Design review of a minibinder against Regulator of sigma D

The target was Regulator of sigma D from Methylococcaceae, possibly a single domain of the full protein. Its site was a largely helical surface, and the starting design was a 94-residue minibinder.

Target sequence: MATTVEPARPERRQRTAQLIDELQHERRDLWSLYCQIGELKPFNDVEPVKSKLMRFAEVLVDYVSLGHFGLYERILSGTERRESLIAVATDIYPEFSEVTELSVSFNDKYENAGEASALTNLADDLSALGESLARRFELEDRLCGLMRR

Starting binder: FRFALEIFADAMEDNPDPASLREQYRRLRAEFGGDDIYYLLAILLALRYAFEVQEQYPDLSPEEQAEKLRERVDEFFALFDDDDDDDDDDDDDD

This is the structural model for those sequences.
């Protein structure tokens, strides 16, 4: 059926808002899984831990990918014109990149964990990843707050 | 990112063995992964999607699976495009 013609450029803002909502949804799922894995400590029973880890790693890669390809590429590739937003995104990008690298390394280490010995360092690795994710969430909230304006 | 996708699509067509694909990922990550976070994510997503395609479509030929991989990656990046239509097709010849 006939639809209202969109104004000159509101669809970019609507698309950005949709991406932010998606990212924040992924963030909530990711953090919930992080906490659920923490409840399985000590990691003596491999199968429940492995099951949760596979799900967590899947959501983790989705989350960091949405952030980098959906938000940062759009801001830093030249499509964004708000100078204060570009400045904030540029300033925090190195920390975002570090968290992404840590996330990929975590995924690589644990995606094929098949035995209890593969989980020896899991508690330490989760602790480090959780601190980095918490920092990334803070920086994201700052960035998303600016993008909504 | 098309560069990483085509490496895995070509690898899948040539040798679809999961261990071979994982070795290709490890080589690319060691060579380039520390320098470019977008490349790092691209090679990881390409590998992940290659495994998903092999699991979801185990009966397809390696060439058909490679095409499914290209479709899967296109679906992911369609989420980030601003244009409602392509301005122009960059398709290869028919």
């Amino acid at each position: 059926m006939a639809t209202t013609v969109e104004p000159a450029r509101p669809e970019r803002r609507q698309r950005t808002a949709q991406l932010i909502d998606e990212l924040q949804h992924e963030r909530r799922d990711l953090w919930s899984l992080y906490c659920q894995i923490g409840e399985l400590k000590p990691f003596n029973d491999v199968e429940p831990v492995k099951s949760k880890l596979m799900r967590f790693a899947e959501v983790l890669v989705d989350y960091v990918s949405l952030g980098h390809f959906g938000l940062y590429e759009r801001i830093l590739s030249g499509t964004e014109r708000r100078e204060s937003l570009i400045a904030v995104a540029t300033d925090i990008y190195p920390e975002f990149s570090e968290v992404t690298e840590l996330s990929v390394s975590f995924n690589d280490k644990y995606e094929n964990a098949g035995e209890a010995s593969a989980l020896t360092n899991l508690a330490d690795d989760l602790s480090a990843l959780g601190e980095s994710l918490a920092r990334r969430f803070e920086l994201e909230d700052r960035l998303c707050g600016l993008m909504r304006r | 990112f098309r560069f990483a996708l085509e490496i895995f699509a070509d690898a899948m067509e040539d040798n679809p063995d999961p261990a071979s694909l994982r070795e290709q990922y490890r080589r690319l990550r060691a060579e380039f992964g520390g320098d470019d976070i977008y490349y790092l994510l691209a090679i990881l997503l390409a590998l992940r999607y290659a495994f998903e395609v092999q699991e979801q479509y185990p009966d397809l030929s390696p060439e058909e699976q490679a095409e499914k991989l290209r479709e899967r990656v296109d679906e992911f990046f369609a989420l980030f495009d601003d244009d409602d239509d392509d301005d122009d097709d960059d398709d290869d010849d028919d």

The site had a mostly nonpolar center, formed by target V61, L66, H68, F69, T100 and V104, and an acidic border that included target E58, D62, E73, D108 and E111. Binder helix 3 laid I37, Y38, L40, L41, L44 and L45 across the center and extended R48 to target D62. Binder helix 2 met target D108 and E111 through R22, Y25 and R29, while helix 4 gathered F76, F77 and F80 around target F69. All structures and effects on binding described here were computed, not measured.

Introduced into the starting binder, L40F/L41S was a predicted setback for binding. Binder L40 had rested on target E101 and V104, and binder L41 on target H68, F69 and T100. The variant could not be placed reliably. Crowding by the phenylalanine or loss of nonpolar surface with the serine may have been responsible, and the starting design remained the incumbent.

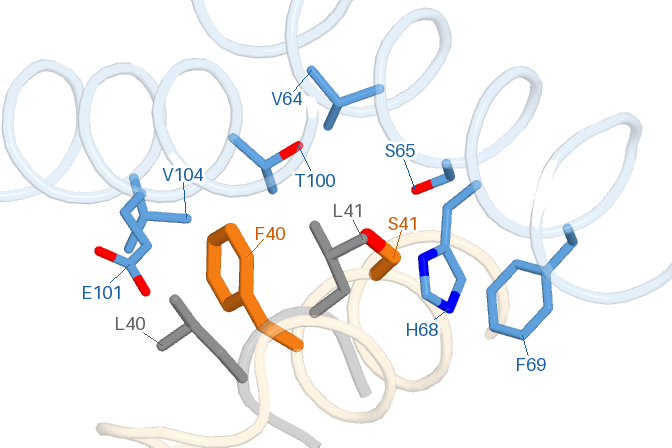
L40F/L41S near target H68, F69, T100, E101 and V104, with old side chains in gray, new ones in orange and target residues in blue. Dashes in these pictures mark polar contacts in a single prediction; the text follows the consensus of the predictions, so the two can differ.

Computationally, the binder carrying D82S bound comparably to the incumbent. This loop aspartate had only grazed target R15, whereas the serine formed a hydrogen bond to it. A polar contact from a loop may be worth little in competition with water, and the substitution was not kept.

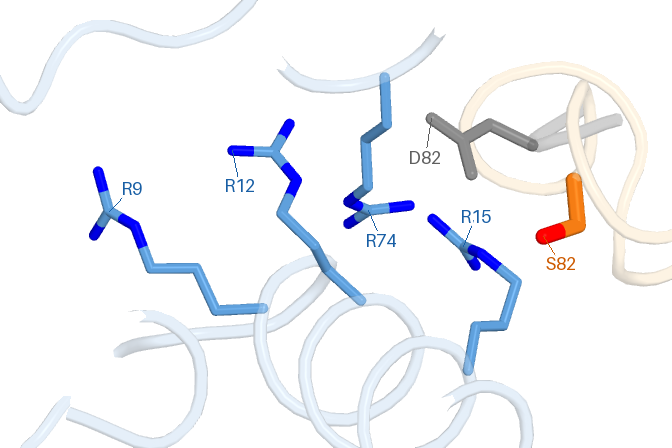
D82S with target R9, R12, R15 and R74.

The G33V/F80Y pair was neutral with respect to predicted affinity. Binder G33, in a loop, had brushed target E101, and valine found no lasting contact. Tyrosine at binder position 80 still lay against target L66, F69 and G70, but lost target L19 and the backbone hydrogen bond to target R74. Binder F77 also left target F69. These losses appeared tolerable, and the incumbent stayed.

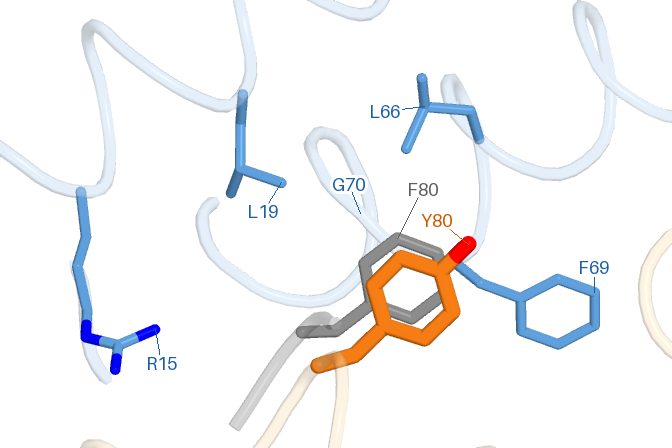
F80Y with target R15, L19, L66, F69 and G70.

In the prediction, the L44V mutant looked like an improvement. Both leucine and valine at this helix 3 position sat against target V61 and V104, so the contacts alone did not explain the gain. The shorter side chain may have fitted more easily between the two target valines while keeping the patch nonpolar. L44V was carried forward.

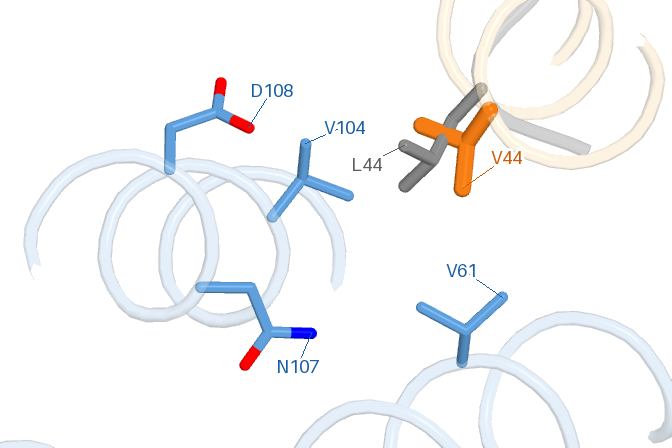
L44V with target V61, V104, N107 and D108.

The R22A/F80G variant was modelled as a far weaker binder than the incumbent. It removed the salt bridge from binder R22 to target E111, along with the ring that had covered target L19, L66, F69 and G70, and no dependable binding arrangement emerged. Glycine could also have loosened binder helix 4. The damage could not be assigned to either substitution, and both were dropped.

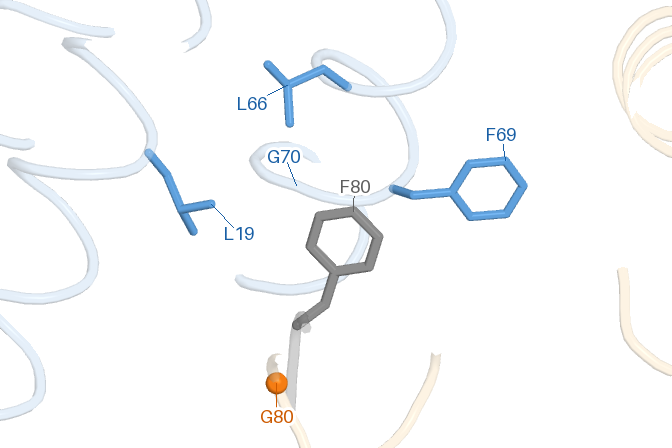
F80G, with the variant laid onto the earlier design's pose, near target L19, L66, F69 and G70.

Predicted binding strength for the R26F variant seemed far lower than for the incumbent. Binder R26, on helix 2, had formed a salt bridge with target E111, and the variant had no trustworthy placement. A large nonpolar ring may have been a poor match for this charged border, or may have disturbed the binder's own helices. Arginine was retained.

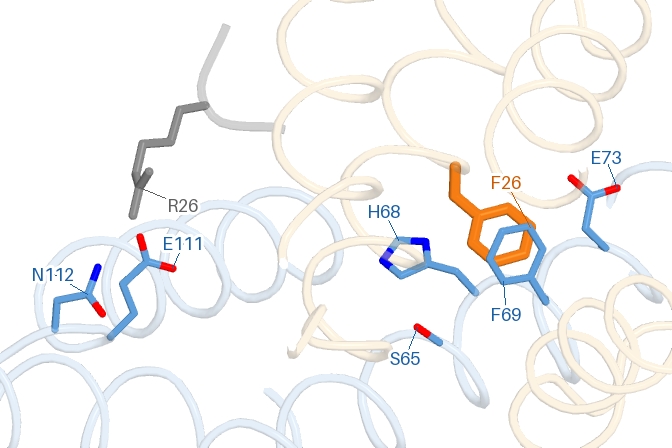
R26F, with the variant superimposed on the earlier design's pose, and target residues including E111 and N112.

On helix 3, R48D was a setback for computed binding. The arginine had paired with target D62, while the aspartate merely skimmed target V61. New contacts from binder L45 to target S65 and from the backbone of binder A78 to target R15 did not compensate. The likely cost was exchanging a salt bridge for a negative charge near target E58 and D62, and the substitution was discarded.

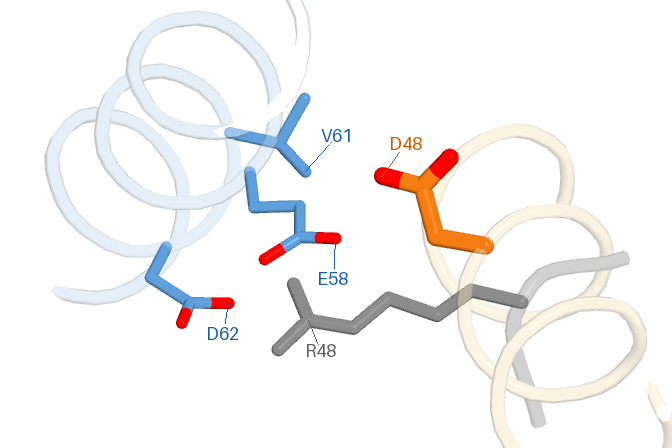
R48D with target E58, V61 and D62.

The binder carrying Y38M was computed to bind about as well as the incumbent. Methionine preserved the tyrosine's packing against target H68 and F69 but gave up its hydrogen bonds to target E73 and the backbone of target H68. This suggested that the tyrosine hydroxyl contributed little on balance. The incumbent was unchanged.

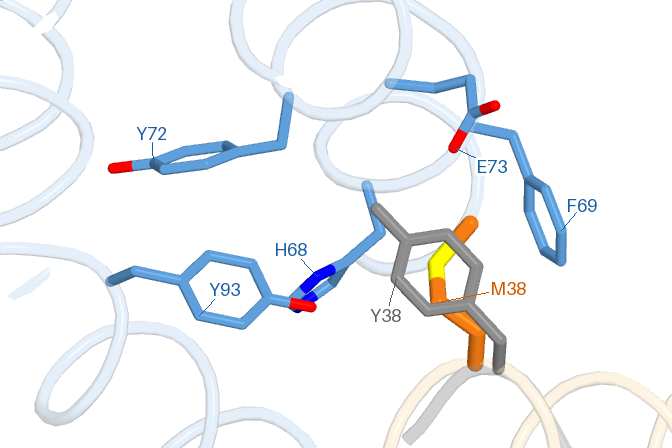
Y38M with target H68, F69, Y72, E73 and Y93.

The R26E/I37M substitutions left predicted affinity about where it was. Glutamate at binder position 26 lost the bridge to target E111, and methionine at 37 kept target H68, S97 and T100 but not E101. Binder L41 gained target V64 and S65, binder E52 approached the like charge of target E58, and binder D82 lost its bridge to target R15. The pair was not adopted, but it suggested that the missing salt bridge alone had not caused the large loss with R26F.

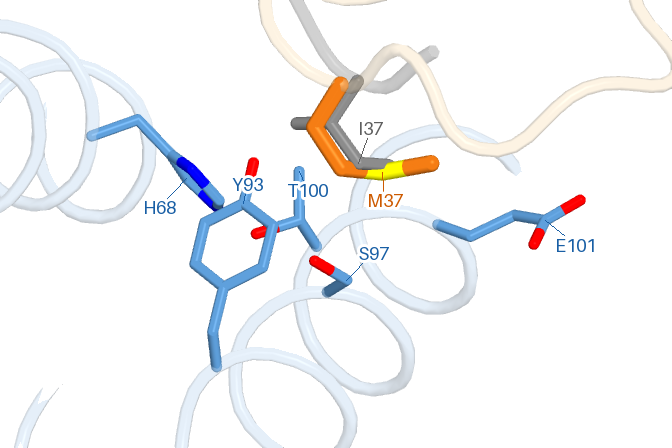
I37M with target H68, Y93, S97, T100 and E101.

As modelled, the Y38S/F80V mutant looked like a wash. The serine hydrogen-bonded to target H68 and E73 and still touched target F69. The valine held target F69 and G70 but no longer reached target L19 or L66. Binder F76 picked up target S65, and the bridge to target R15 passed from binder D82 to D83. Two aromatic rings thus seemed dispensable in this combination, although the incumbent stood.

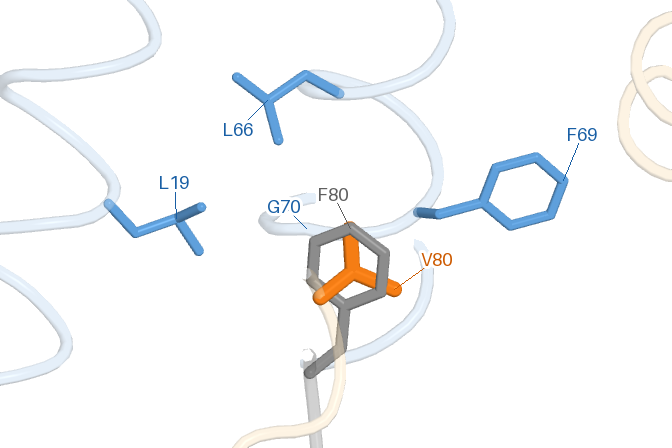
F80V with target L19, L66, F69 and G70.

The R29H/Y38R variant was a weaker predicted binder than the incumbent. Binder R29 had made a hydrogen bond to target S105 and a salt bridge to target D108, whereas histidine scarcely reached the latter. Arginine at binder position 38 paired with target E73 and stayed on target F69 but lost target H68. The binder shifted, with its R22 gaining target N112, its I37 leaving target S97 and its F76 moving from target F69 to S65. The new charge pair apparently could not offset the losses, and neither substitution was kept.

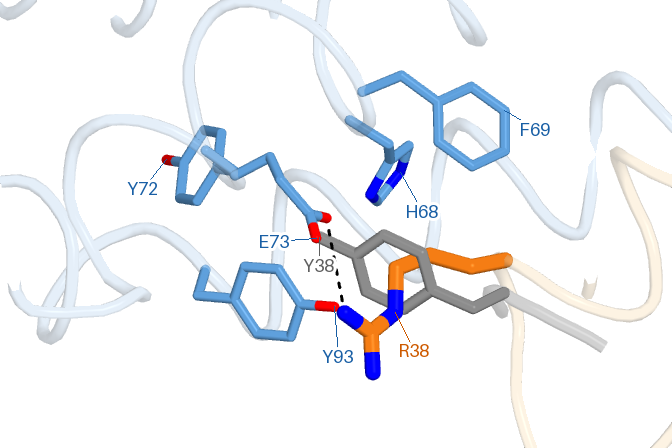
Y38R with target H68, F69, Y72, E73 and Y93.

Computed binding strength for the A4P/Y38S variant seemed higher than for the incumbent. Binder position 4, in helix 1, had no stable target contact as alanine or proline. Serine at 38 again hydrogen-bonded to target H68 and E73 and lay against target F69, and the binder settled differently on the site. A small polar residue may have suited that seating, but Y38S had been neutral alongside F80V, and an indirect effect of the proline could not be excluded. Both substitutions joined L44V in the incumbent.

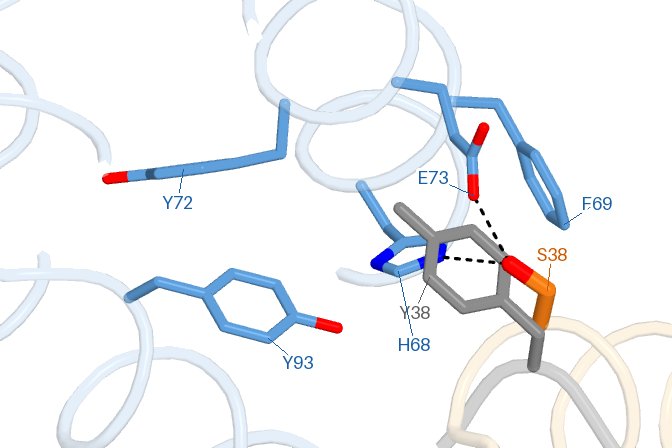
Y38S with target H68, F69, Y72, E73 and Y93.

Introduced into this binder, L41Y/A78S was a large setback for predicted binding. The tyrosine kept the leucine's partners, target H68, F69 and T100, added target V64 and S65, and hydrogen-bonded to target T100. Binder position 78 had no steady contact before or after. As the binder moved, its L45 gained target S65, but its I37 lost target H68 and T100 and its R29 lost target S105. The larger ring plausibly gained contacts at its neighbors' expense, and the pair was rejected.

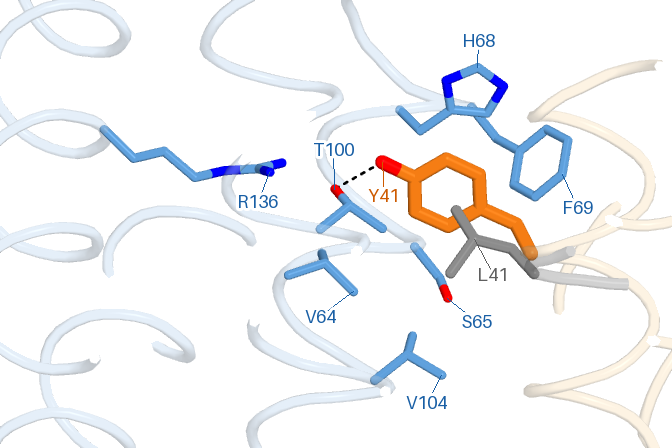
L41Y with target V64, S65, H68, F69 and T100.

Computationally, the binder carrying L41I/F80Q bound unfavorably compared with the incumbent. Isoleucine retained the leucine's contacts and, like binder L45, reached target S65 in a shifted complex. Glutamine at 80 touched only target F69, giving up target L19, L66 and G70. Either a polar amide on that nonpolar patch or the altered branching at binder position 41 could have been the cost. The incumbent was retained.

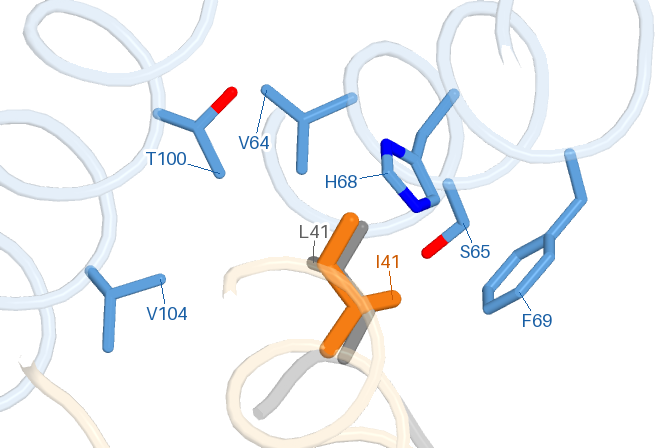
L41I with target S65, H68, F69, T100 and V104.

The I37P/S38Y pair reduced modelled affinity for the target. Proline stayed against target H68, S97 and T100 but lost target E101. The restored tyrosine touched target F69 without the serine's hydrogen bonds to target H68 and E73. Because tyrosine had made such bonds in earlier designs, the proline may have altered how the start of binder helix 3 met the site, though this step did not isolate it. Neither change was carried forward.

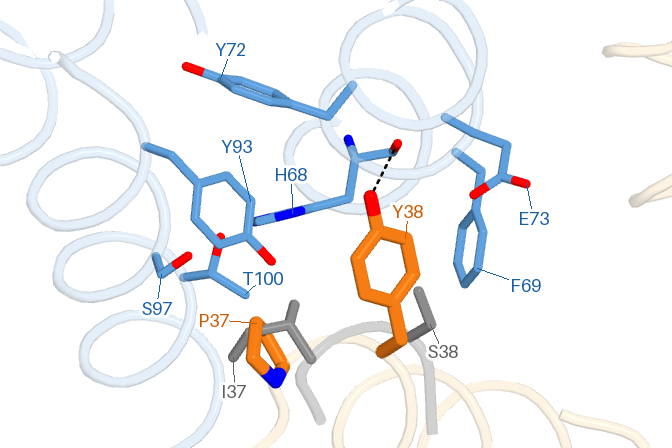
I37P/S38Y with target H68, F69, E73, S97 and T100.

The E55R/F80V mutant looked like an improvement in predicted binding. Binder E55 had made no lasting contact, whereas arginine formed a salt bridge with target E58. Valine at 80 again covered only target F69 and G70. The binder shifted, bringing its L45 onto target S65 and its R48 against target V61 and D62, while its R29 lost the hydrogen bond to target S105. Reversing a charge beside the acidic border was a plausible source of the gain, but neither substitution was tried alone. Both entered the incumbent.

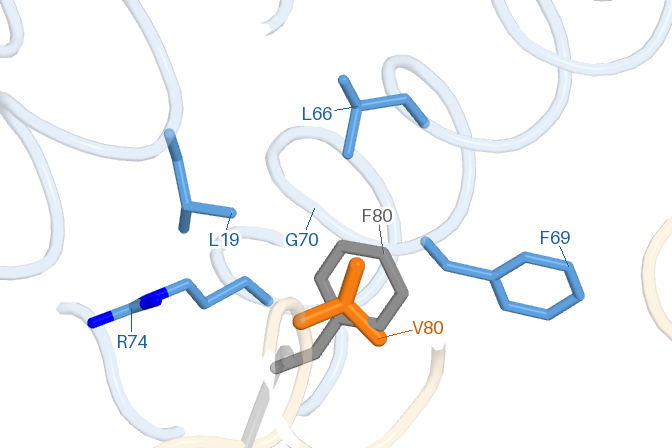
F80V with target L19, L66, F69, G70 and R74.

The L41F/R55M variant was predicted to be a far weaker binder than the incumbent. Methionine could not maintain the salt bridge to target E58, and phenylalanine added bulk where leucine had fitted against target H68, F69 and T100. No reliable complex was obtained, so crowding like that suspected for L41Y remained an inference. The pair was dropped.

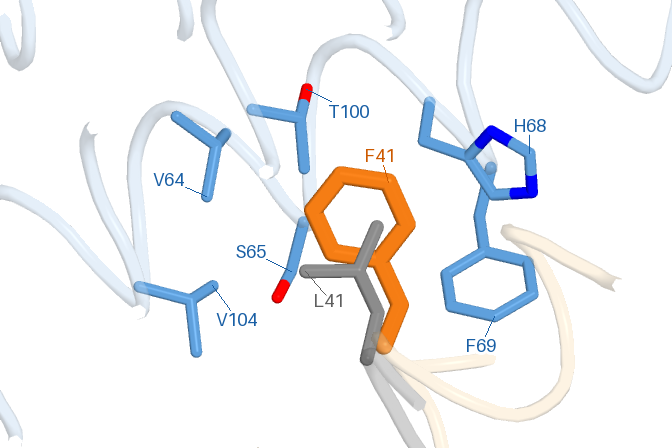
L41F with target V64, S65, H68, F69, T100 and V104.

The best design overall carried A4P/Y38S/L44V/E55R/F80V. It was predicted to bind far better than the starting design, and its interface was modelled with confidence.

Final binder: FRFPLEIFADAMEDNPDPASLREQYRRLRAEFGGDDISYLLAIVLALRYAFEVQRQYPDLSPEEQAEKLRERVDEFFALVDDDDDDDDDDDDDD

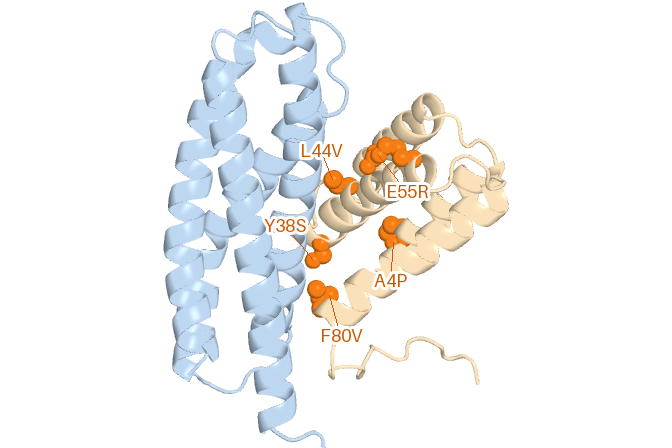
The whole final complex, with the target in pale blue, the binder in pale orange and the side chains that differ from the start as orange spheres.

Taken together, the predictions favored a binder whose helix 3 covered the center with moderately sized aliphatic side chains: I37 against target H68, S97, T100 and E101, L40 against target V104, L41 against target H68, F69 and T100, and V44 against target V61 and V104. Valine at 44 was the only gain isolated by a single substitution. Every variant that replaced binder L41 fared worse, the aromatic ones by far, although each carried a second change. Binder position 38 did not need a ring, and serine there supplied hydrogen bonds to target H68 and E73. On helix 4, binder F76 and F77 stayed around target F69, and valine sufficed at 80, whereas glycine and glutamine there appeared only in losing pairs.

Around that center, the predictions favored positive charge facing the acidic border, with binder R22, R29, R48 and R55 paired with target E111, D108, D62 and E58, respectively. The clearest things to avoid were an acid at binder position 48 and phenylalanine at 26, each unfavorable on its own, followed by aromatic bulk at 41.